Biochemist: The target is a DUF4442 domain-containing protein from Flavobacteriales.

Target sequence: MFKYNFFLFKDLPSAWLCGIRVNELNDKKCLVRVKHNWFNSNPFRSLYWAVQGMASELTTGMLIIKEKDNFDFNISMLVVSNSSKFLKKAKGKIVFECNDVKNIKDSFQKLTKNNPTAIIKLSSKGYDSVGDIVSEFTYEWSIKRKF

Starting minibinder sequence: STPPEILEEAIDAFPQYAGTPLFMFLQLSYVFLLILKNEIPLSQETIDRLRAIGEDIKKKSAEASKTATDEDEIDLIKQLDELADMFLAYLDEQ

This is the structural model for those sequences.
């Protein structure tokens, strides 16, 4: 937890300043929390959609970075597309979850010299404190193995 | 100006806001990011001054926590406490 939130402060300070924190990162999922506050609010007193985007994207990117650490090769990675649905006003503490670990592992196993690039489609859902889904995000990541 | 001097200068310019959670949060965030981004080497003297400042922020954060009733203020105090802990841990590793 401390290691990932120090990385966030140092390398993604905009997310950290918006109150985004990594709650959990393991072999099954990534959880990222953010609490609606005065700084990350839209003008209508709910969590700004772009802050939800930062938190949701982080759940997907952290899982890719974690899987990369299982290998001794380098990759480049970049979000190439995203989409979202907003289902409920995001108030209070929101937790975003990505658990598409199998898709990530499968994509890494397909990286070869003849096929060094993969597109990984990952989803992230935001839940409020009563368990309702407030938003759903989909990200397409391009990863390329460097030989 | 050195990182401790930047903090002291801000306090001197705005003494009525010194010790408020928002002021401390913004000051510490700025100076800590400045140190990290520029890879500023810290003398032991500077480490000692910065540690004293970080410990004072922890103390003031704990005091503010005792009287805070607004949910946004409570959350800000928690974030300040987390930041101060990271800062002090960073100094311990230097």

Structural biologist: Each variant's structure and change in binding come from a model's prediction of the interface, not from measurement.

Biochemist: The first candidate is Q79L, in binder helix 4. What does the glutamine touch, and how does leucine fare?

Structural biologist: Q79 hydrogen-bonds to the target's R21. The edit is disfavored by the calculation, and the binder is no longer placed reliably. Leucine's side chain cannot make that hydrogen bond, which may be the cost. The starting design remains the parent sequence.

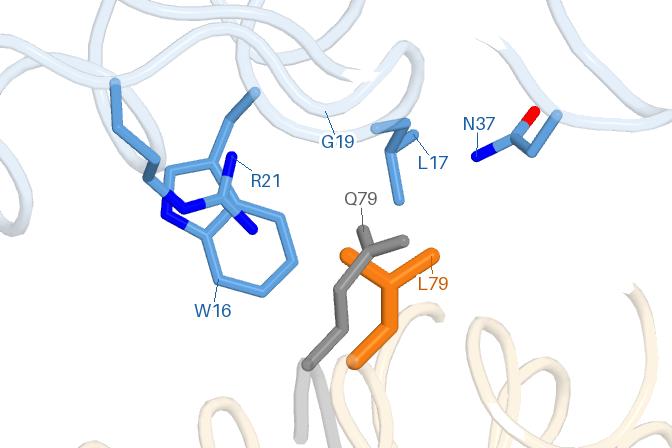
Binder edit Q79L, with the old side chain in gray, the new one in orange, and target residues W16, L17, G19, R21 and N37 in blue. Here and below, any dashes link polar atoms that lie close in one sampled model; the discussion ignores those that don't recur across predictions.

Biochemist: What about D75L, a turn earlier on that helix?

Structural biologist: D75 only grazes the target's K35 and N37. The calculation disfavors leucine here and gives no dependable arrangement of the complex. Both target neighbors are polar, so they probably suit an aspartate better than a hydrocarbon side chain.

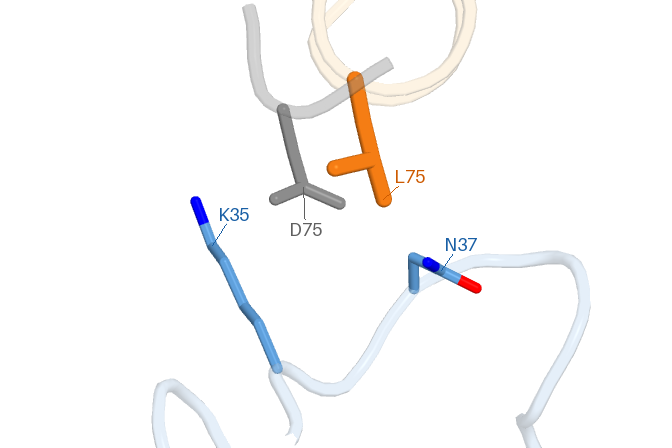
Binder edit D75L beside target residues K35 and N37.

Biochemist: And L76T, next door?

Structural biologist: L76 has no consistent contact with the target. The calculation is essentially indifferent to the edit, so the parent sequence keeps its leucine. The threonine brushes the target's W38, and binder Y90 comes to rest on target F6, without a clear predicted benefit.

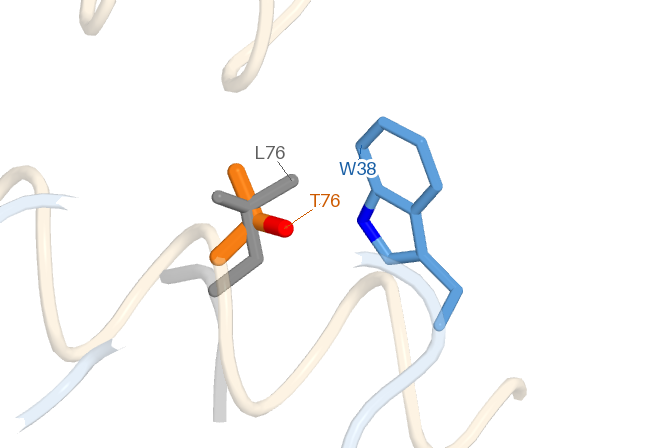
Binder edit L76T with target residue W38.

Biochemist: How does an aromatic ring at position 75 do, with D75Y?

Structural biologist: It replaces the aspartate that lightly touches target K35 and N37, and it is disfavored. The modelled complex is too uncertain to show where the ring goes. Lost charge or added bulk could be responsible.

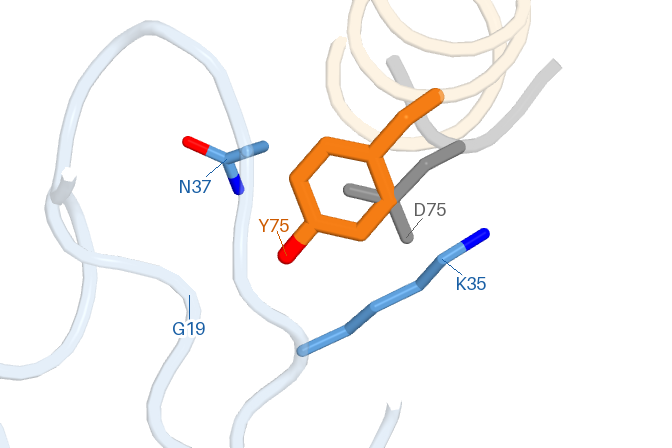
Binder edit D75Y with target residues G19, K35 and N37.

Biochemist: Farther along helix 4, what happens with M86I?

Structural biologist: M86 nestles among the target's F2, F9 and W16. Isoleucine is disfavored by the calculation, with no trustworthy placement of the binder. A flexible, unbranched methionine can plausibly fit between aromatic rings in a way that a shorter, branched side chain cannot.

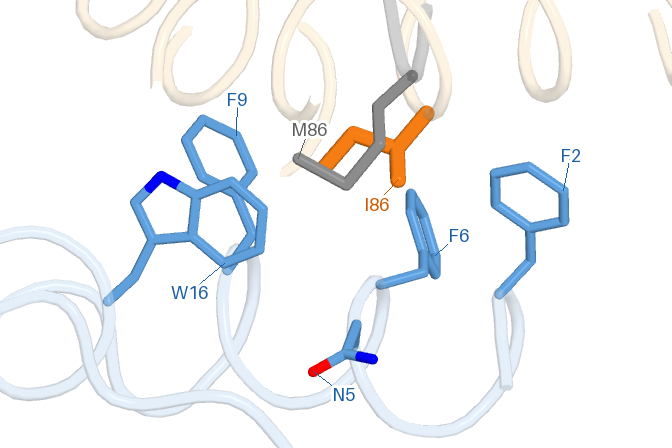
Binder edit M86I among target residues F2, N5, F6, F9 and W16.

Biochemist: Turning to binder helix 2, what does F25L do?

Structural biologist: F25 lies against the target's L17. The calculation favors this candidate, and it becomes the parent sequence. L25 leans on target W16 instead, while binder S29 gains contact with target F9. The smaller side chain, still hydrophobic, may let helix 2 settle more comfortably against these aromatics.

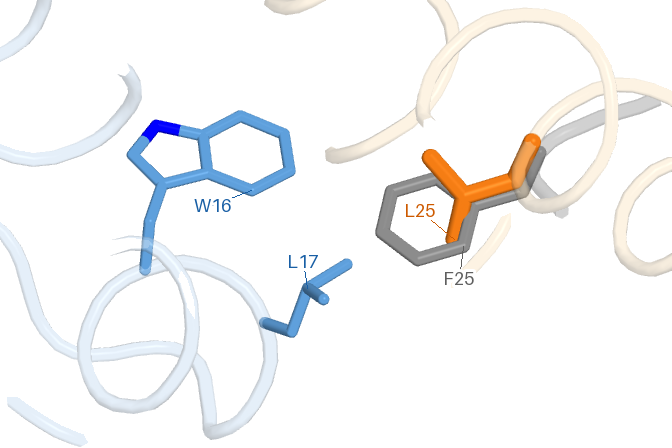
Binder edit F25L beside target residues W16 and L17.

Biochemist: With L25 in place, how does D72L compare?

Structural biologist: D72, on helix 4, rests against the target's W38. Leucine there is disfavored. It still meets W38, but binder L25 loses target W16, and binder E82 loses its salt bridge to target R33. Accommodating the leucine seems to disturb contacts elsewhere.

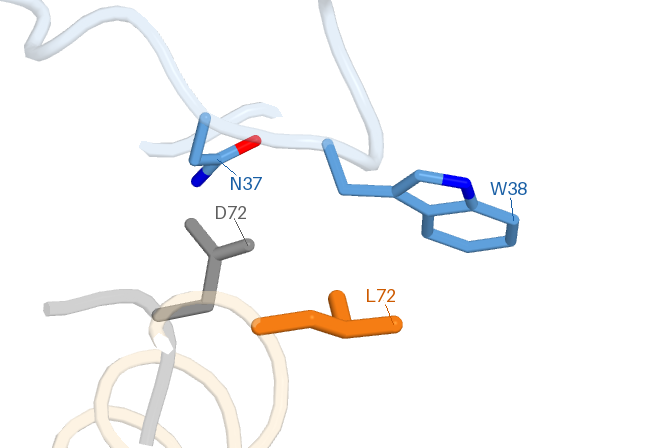
Binder edit D72L with target residues N37 and W38.

Biochemist: What about K37A, on helix 2?

Structural biologist: The binder's K37 hydrogen-bonds to the backbone of target K10 and forms a salt bridge with target D11. The calculation disfavors alanine and leaves the binder's position uncertain. A methyl group can make neither interaction, which suggests that the lysine helps tether this end of the helix.

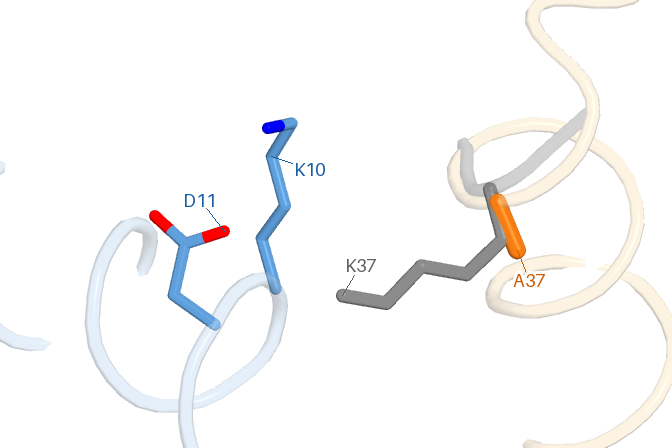
Binder edit K37A beside target residues K10 and D11.

Biochemist: D75N swaps the acid for an amide. How does that come out?

Structural biologist: The aspartate again makes only glancing contact with target K35 and N37, and its replacement is disfavored. Asparagine still skims N37, but binder E82 loses its salt bridge to target R33, and binder A89 leaves target F2. Leucine, tyrosine and the similarly sized asparagine all remove the negative charge, so that charge probably matters near K35.

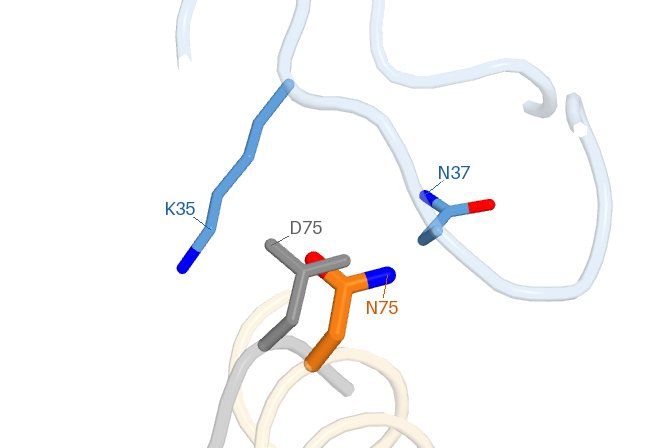
Binder edit D75N with target residues K35 and N37.

Biochemist: What does the calculation make of S29I?

Structural biologist: S29, in helix 2, sits against the target's F9. This candidate is disfavored. Isoleucine reaches target F9, W16 and L17, but binder L25 loses its contact with W16. The larger residue may crowd out its neighbor, so touching more of the target need not help.

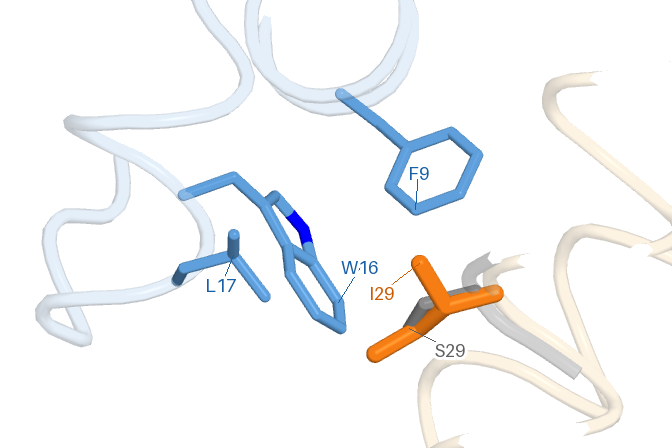
Binder edit S29I among target residues F9, W16 and L17.

Biochemist: How does L76T fare in the current parent sequence?

Structural biologist: Here L76 just brushes the target's W38. The edit is strongly favored by the calculation and joins F25L in the parent sequence. T76 itself has no lasting target contact, but binder F32 gains target F6, and binder D72 hydrogen-bonds to the backbone of W38. A smaller residue may allow the binder to reseat. Since the same edit is neutral alongside F25, its predicted benefit appears to depend on L25.

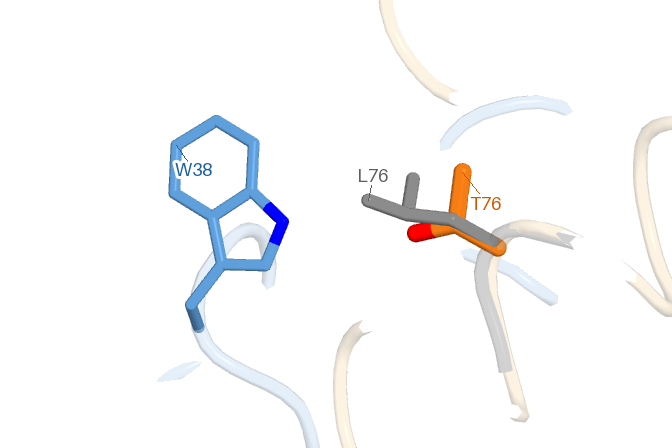
Binder edit L76T with target residue W38.

Biochemist: And M86I on this background?

Structural biologist: M86 now contacts target F2, F6, F9 and W16. The calculation strongly disfavors the edit. Isoleucine keeps F2, F6 and W16 and adds target N5, but misses F9, and the salt bridge from binder E71 to target K35 disappears. Shape again seems to count, beyond hydrophobicity alone.

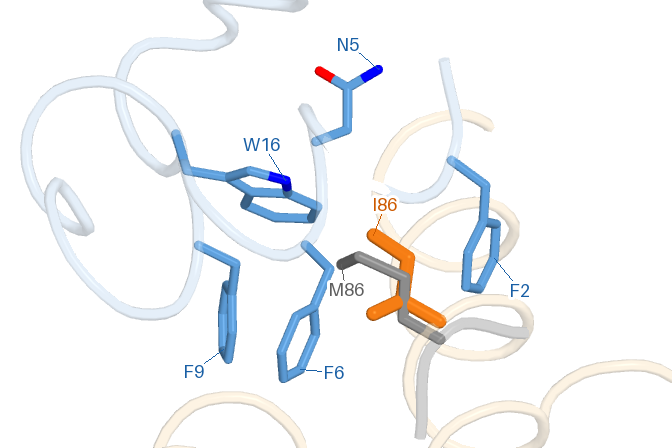
Binder edit M86I with target residues F2, N5, F6, F9 and W16.

Biochemist: What happens with L83V, a turn away?

Structural biologist: L83 presses against the target's F9 and W16. Valine is heavily disfavored, and no convincing bound arrangement emerges. Being shorter and branched close to the backbone, it probably cannot fill the space against those rings, and it is also less suited to a helix.

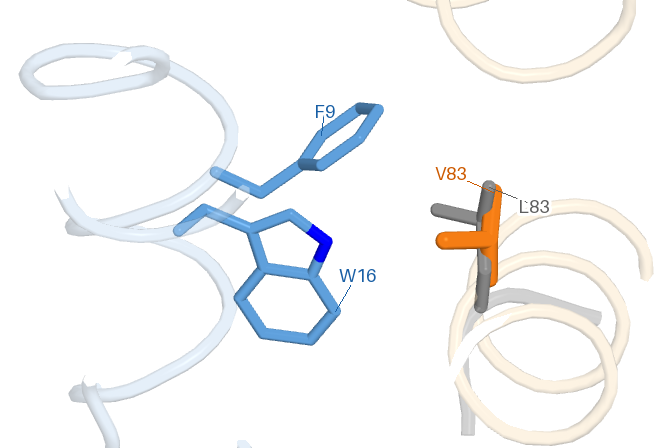
Binder edit L83V beside target residues F9 and W16.

Biochemist: How about F23S, in helix 2?

Structural biologist: F23 makes no persistent contact with the target. Serine is favored by the calculation, so the parent sequence now carries F23S as well. S23 has no regular target partner either, and the contacts do not explain the gain.

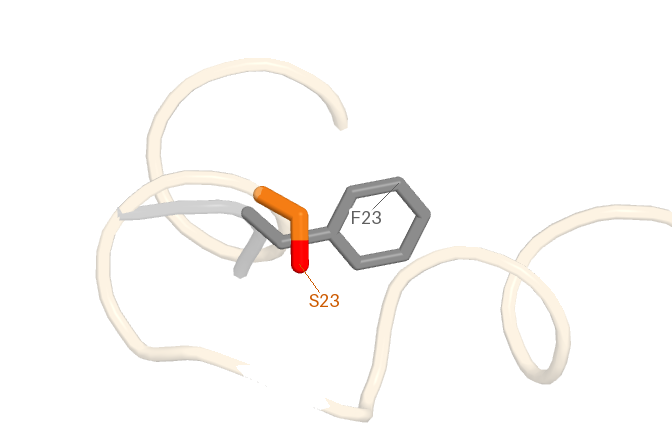
Binder edit F23S, with no target residue near enough to be drawn.

Biochemist: What does arginine do at position 86, in M86R?

Structural biologist: It replaces the methionine lying among target F2, F6, F9 and W16. This candidate is strongly disfavored, and the binder cannot be positioned with confidence. Arginine is long and flexible, but burying its charge among these hydrophobic rings is likely to be costly.

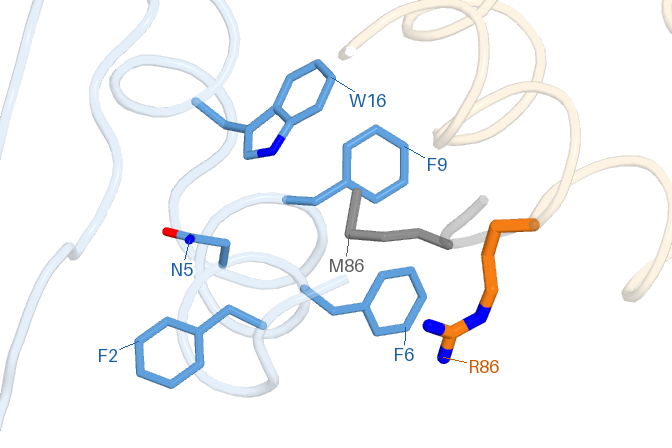
Binder edit M86R among target residues F2, N5, F6, F9 and W16.

Biochemist: And L36F, back on helix 2?

Structural biologist: L36 fits against the target's F6, F9 and K10. The calculation disfavors phenylalanine by a wide margin. The ring keeps F6 and K10 but loses F9. Binder L25 also parts from target W16, and binder K37 loses its hydrogen bond to the target's K10 backbone. The extra bulk may push the helix out of position.

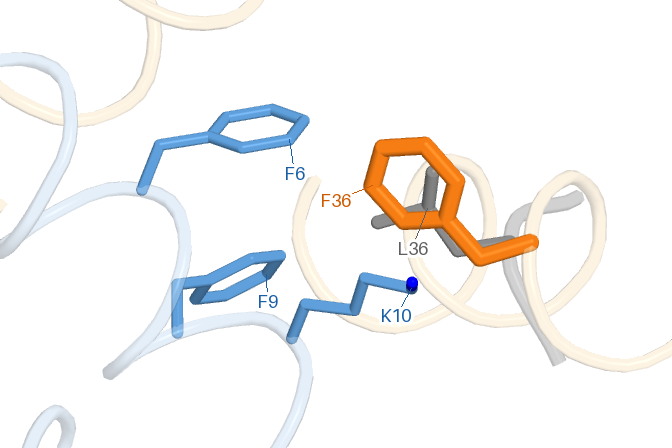
Binder edit L36F with target residues F6, F9 and K10.

Biochemist: K78D reverses a charge on helix 4. What follows?

Structural biologist: K78 has no stable contact with the target. The edit is neither clearly favored nor disfavored, and it is not carried forward. D78 does not engage the target either. Binder E82 gains packing against target W16 and R21 but loses its salt bridge to R33, while binder A89 loses target F2. These shifts may roughly cancel.

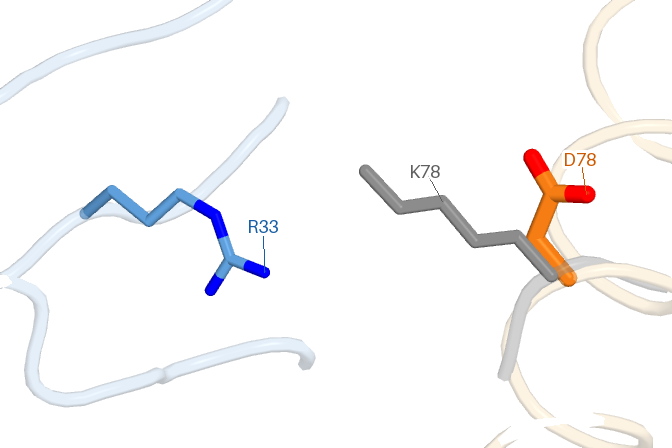
Binder edit K78D with target residue R33.

Biochemist: Which candidate is best overall?

Structural biologist: The one carrying F23S, F25L and L76T. The calculation strongly favors it over the start, and its interface is predicted with confidence.

Final sequence: STPPEILEEAIDAFPQYAGTPLSMLLQLSYVFLLILKNEIPLSQETIDRLRAIGEDIKKKSAEASKTATDEDEIDTIKQLDELADMFLAYLDEQ

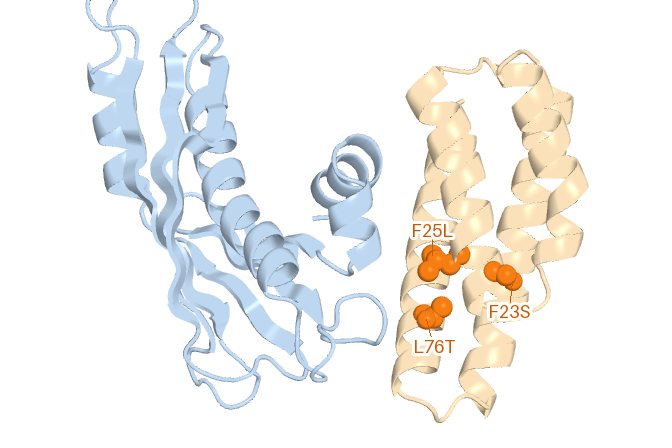
The whole final complex, with the target in pale blue, the binder in pale orange, and the side chains changed by F23S, F25L and L76T as orange spheres.

Biochemist: So what does this target want from a binder?

Structural biologist: The predictions favor closely fitted hydrophobic side chains over the target's helical patch of F2, F6, F9, P13 and W16. Binder helix 2 supplies L25, F32, L33 and L36, with a small serine at 29. Helix 4 supplies L83 and a flexible M86, with A89 and Y90 alongside.

Around that patch, they favor polar partners. Binder K37 hydrogen-bonds to the target's K10 backbone, E71 pairs with target K35, D75 hydrogen-bonds to target N37, and E82 pairs with target R21 and R33. The target's W38 rests against binder L22 and D72, and D72 also hydrogen-bonds to its backbone. Outside the direct contacts, serine is favored at binder position 23, and threonine at 76 once L25 is present.

In the binder, the predictions argue against extra bulk at 25, 29 or 36, valine at 83, and isoleucine or arginine at 86. They also disfavor removing the charge at 37 or 75, and putting leucine in place of the polar residues at 72 or 79.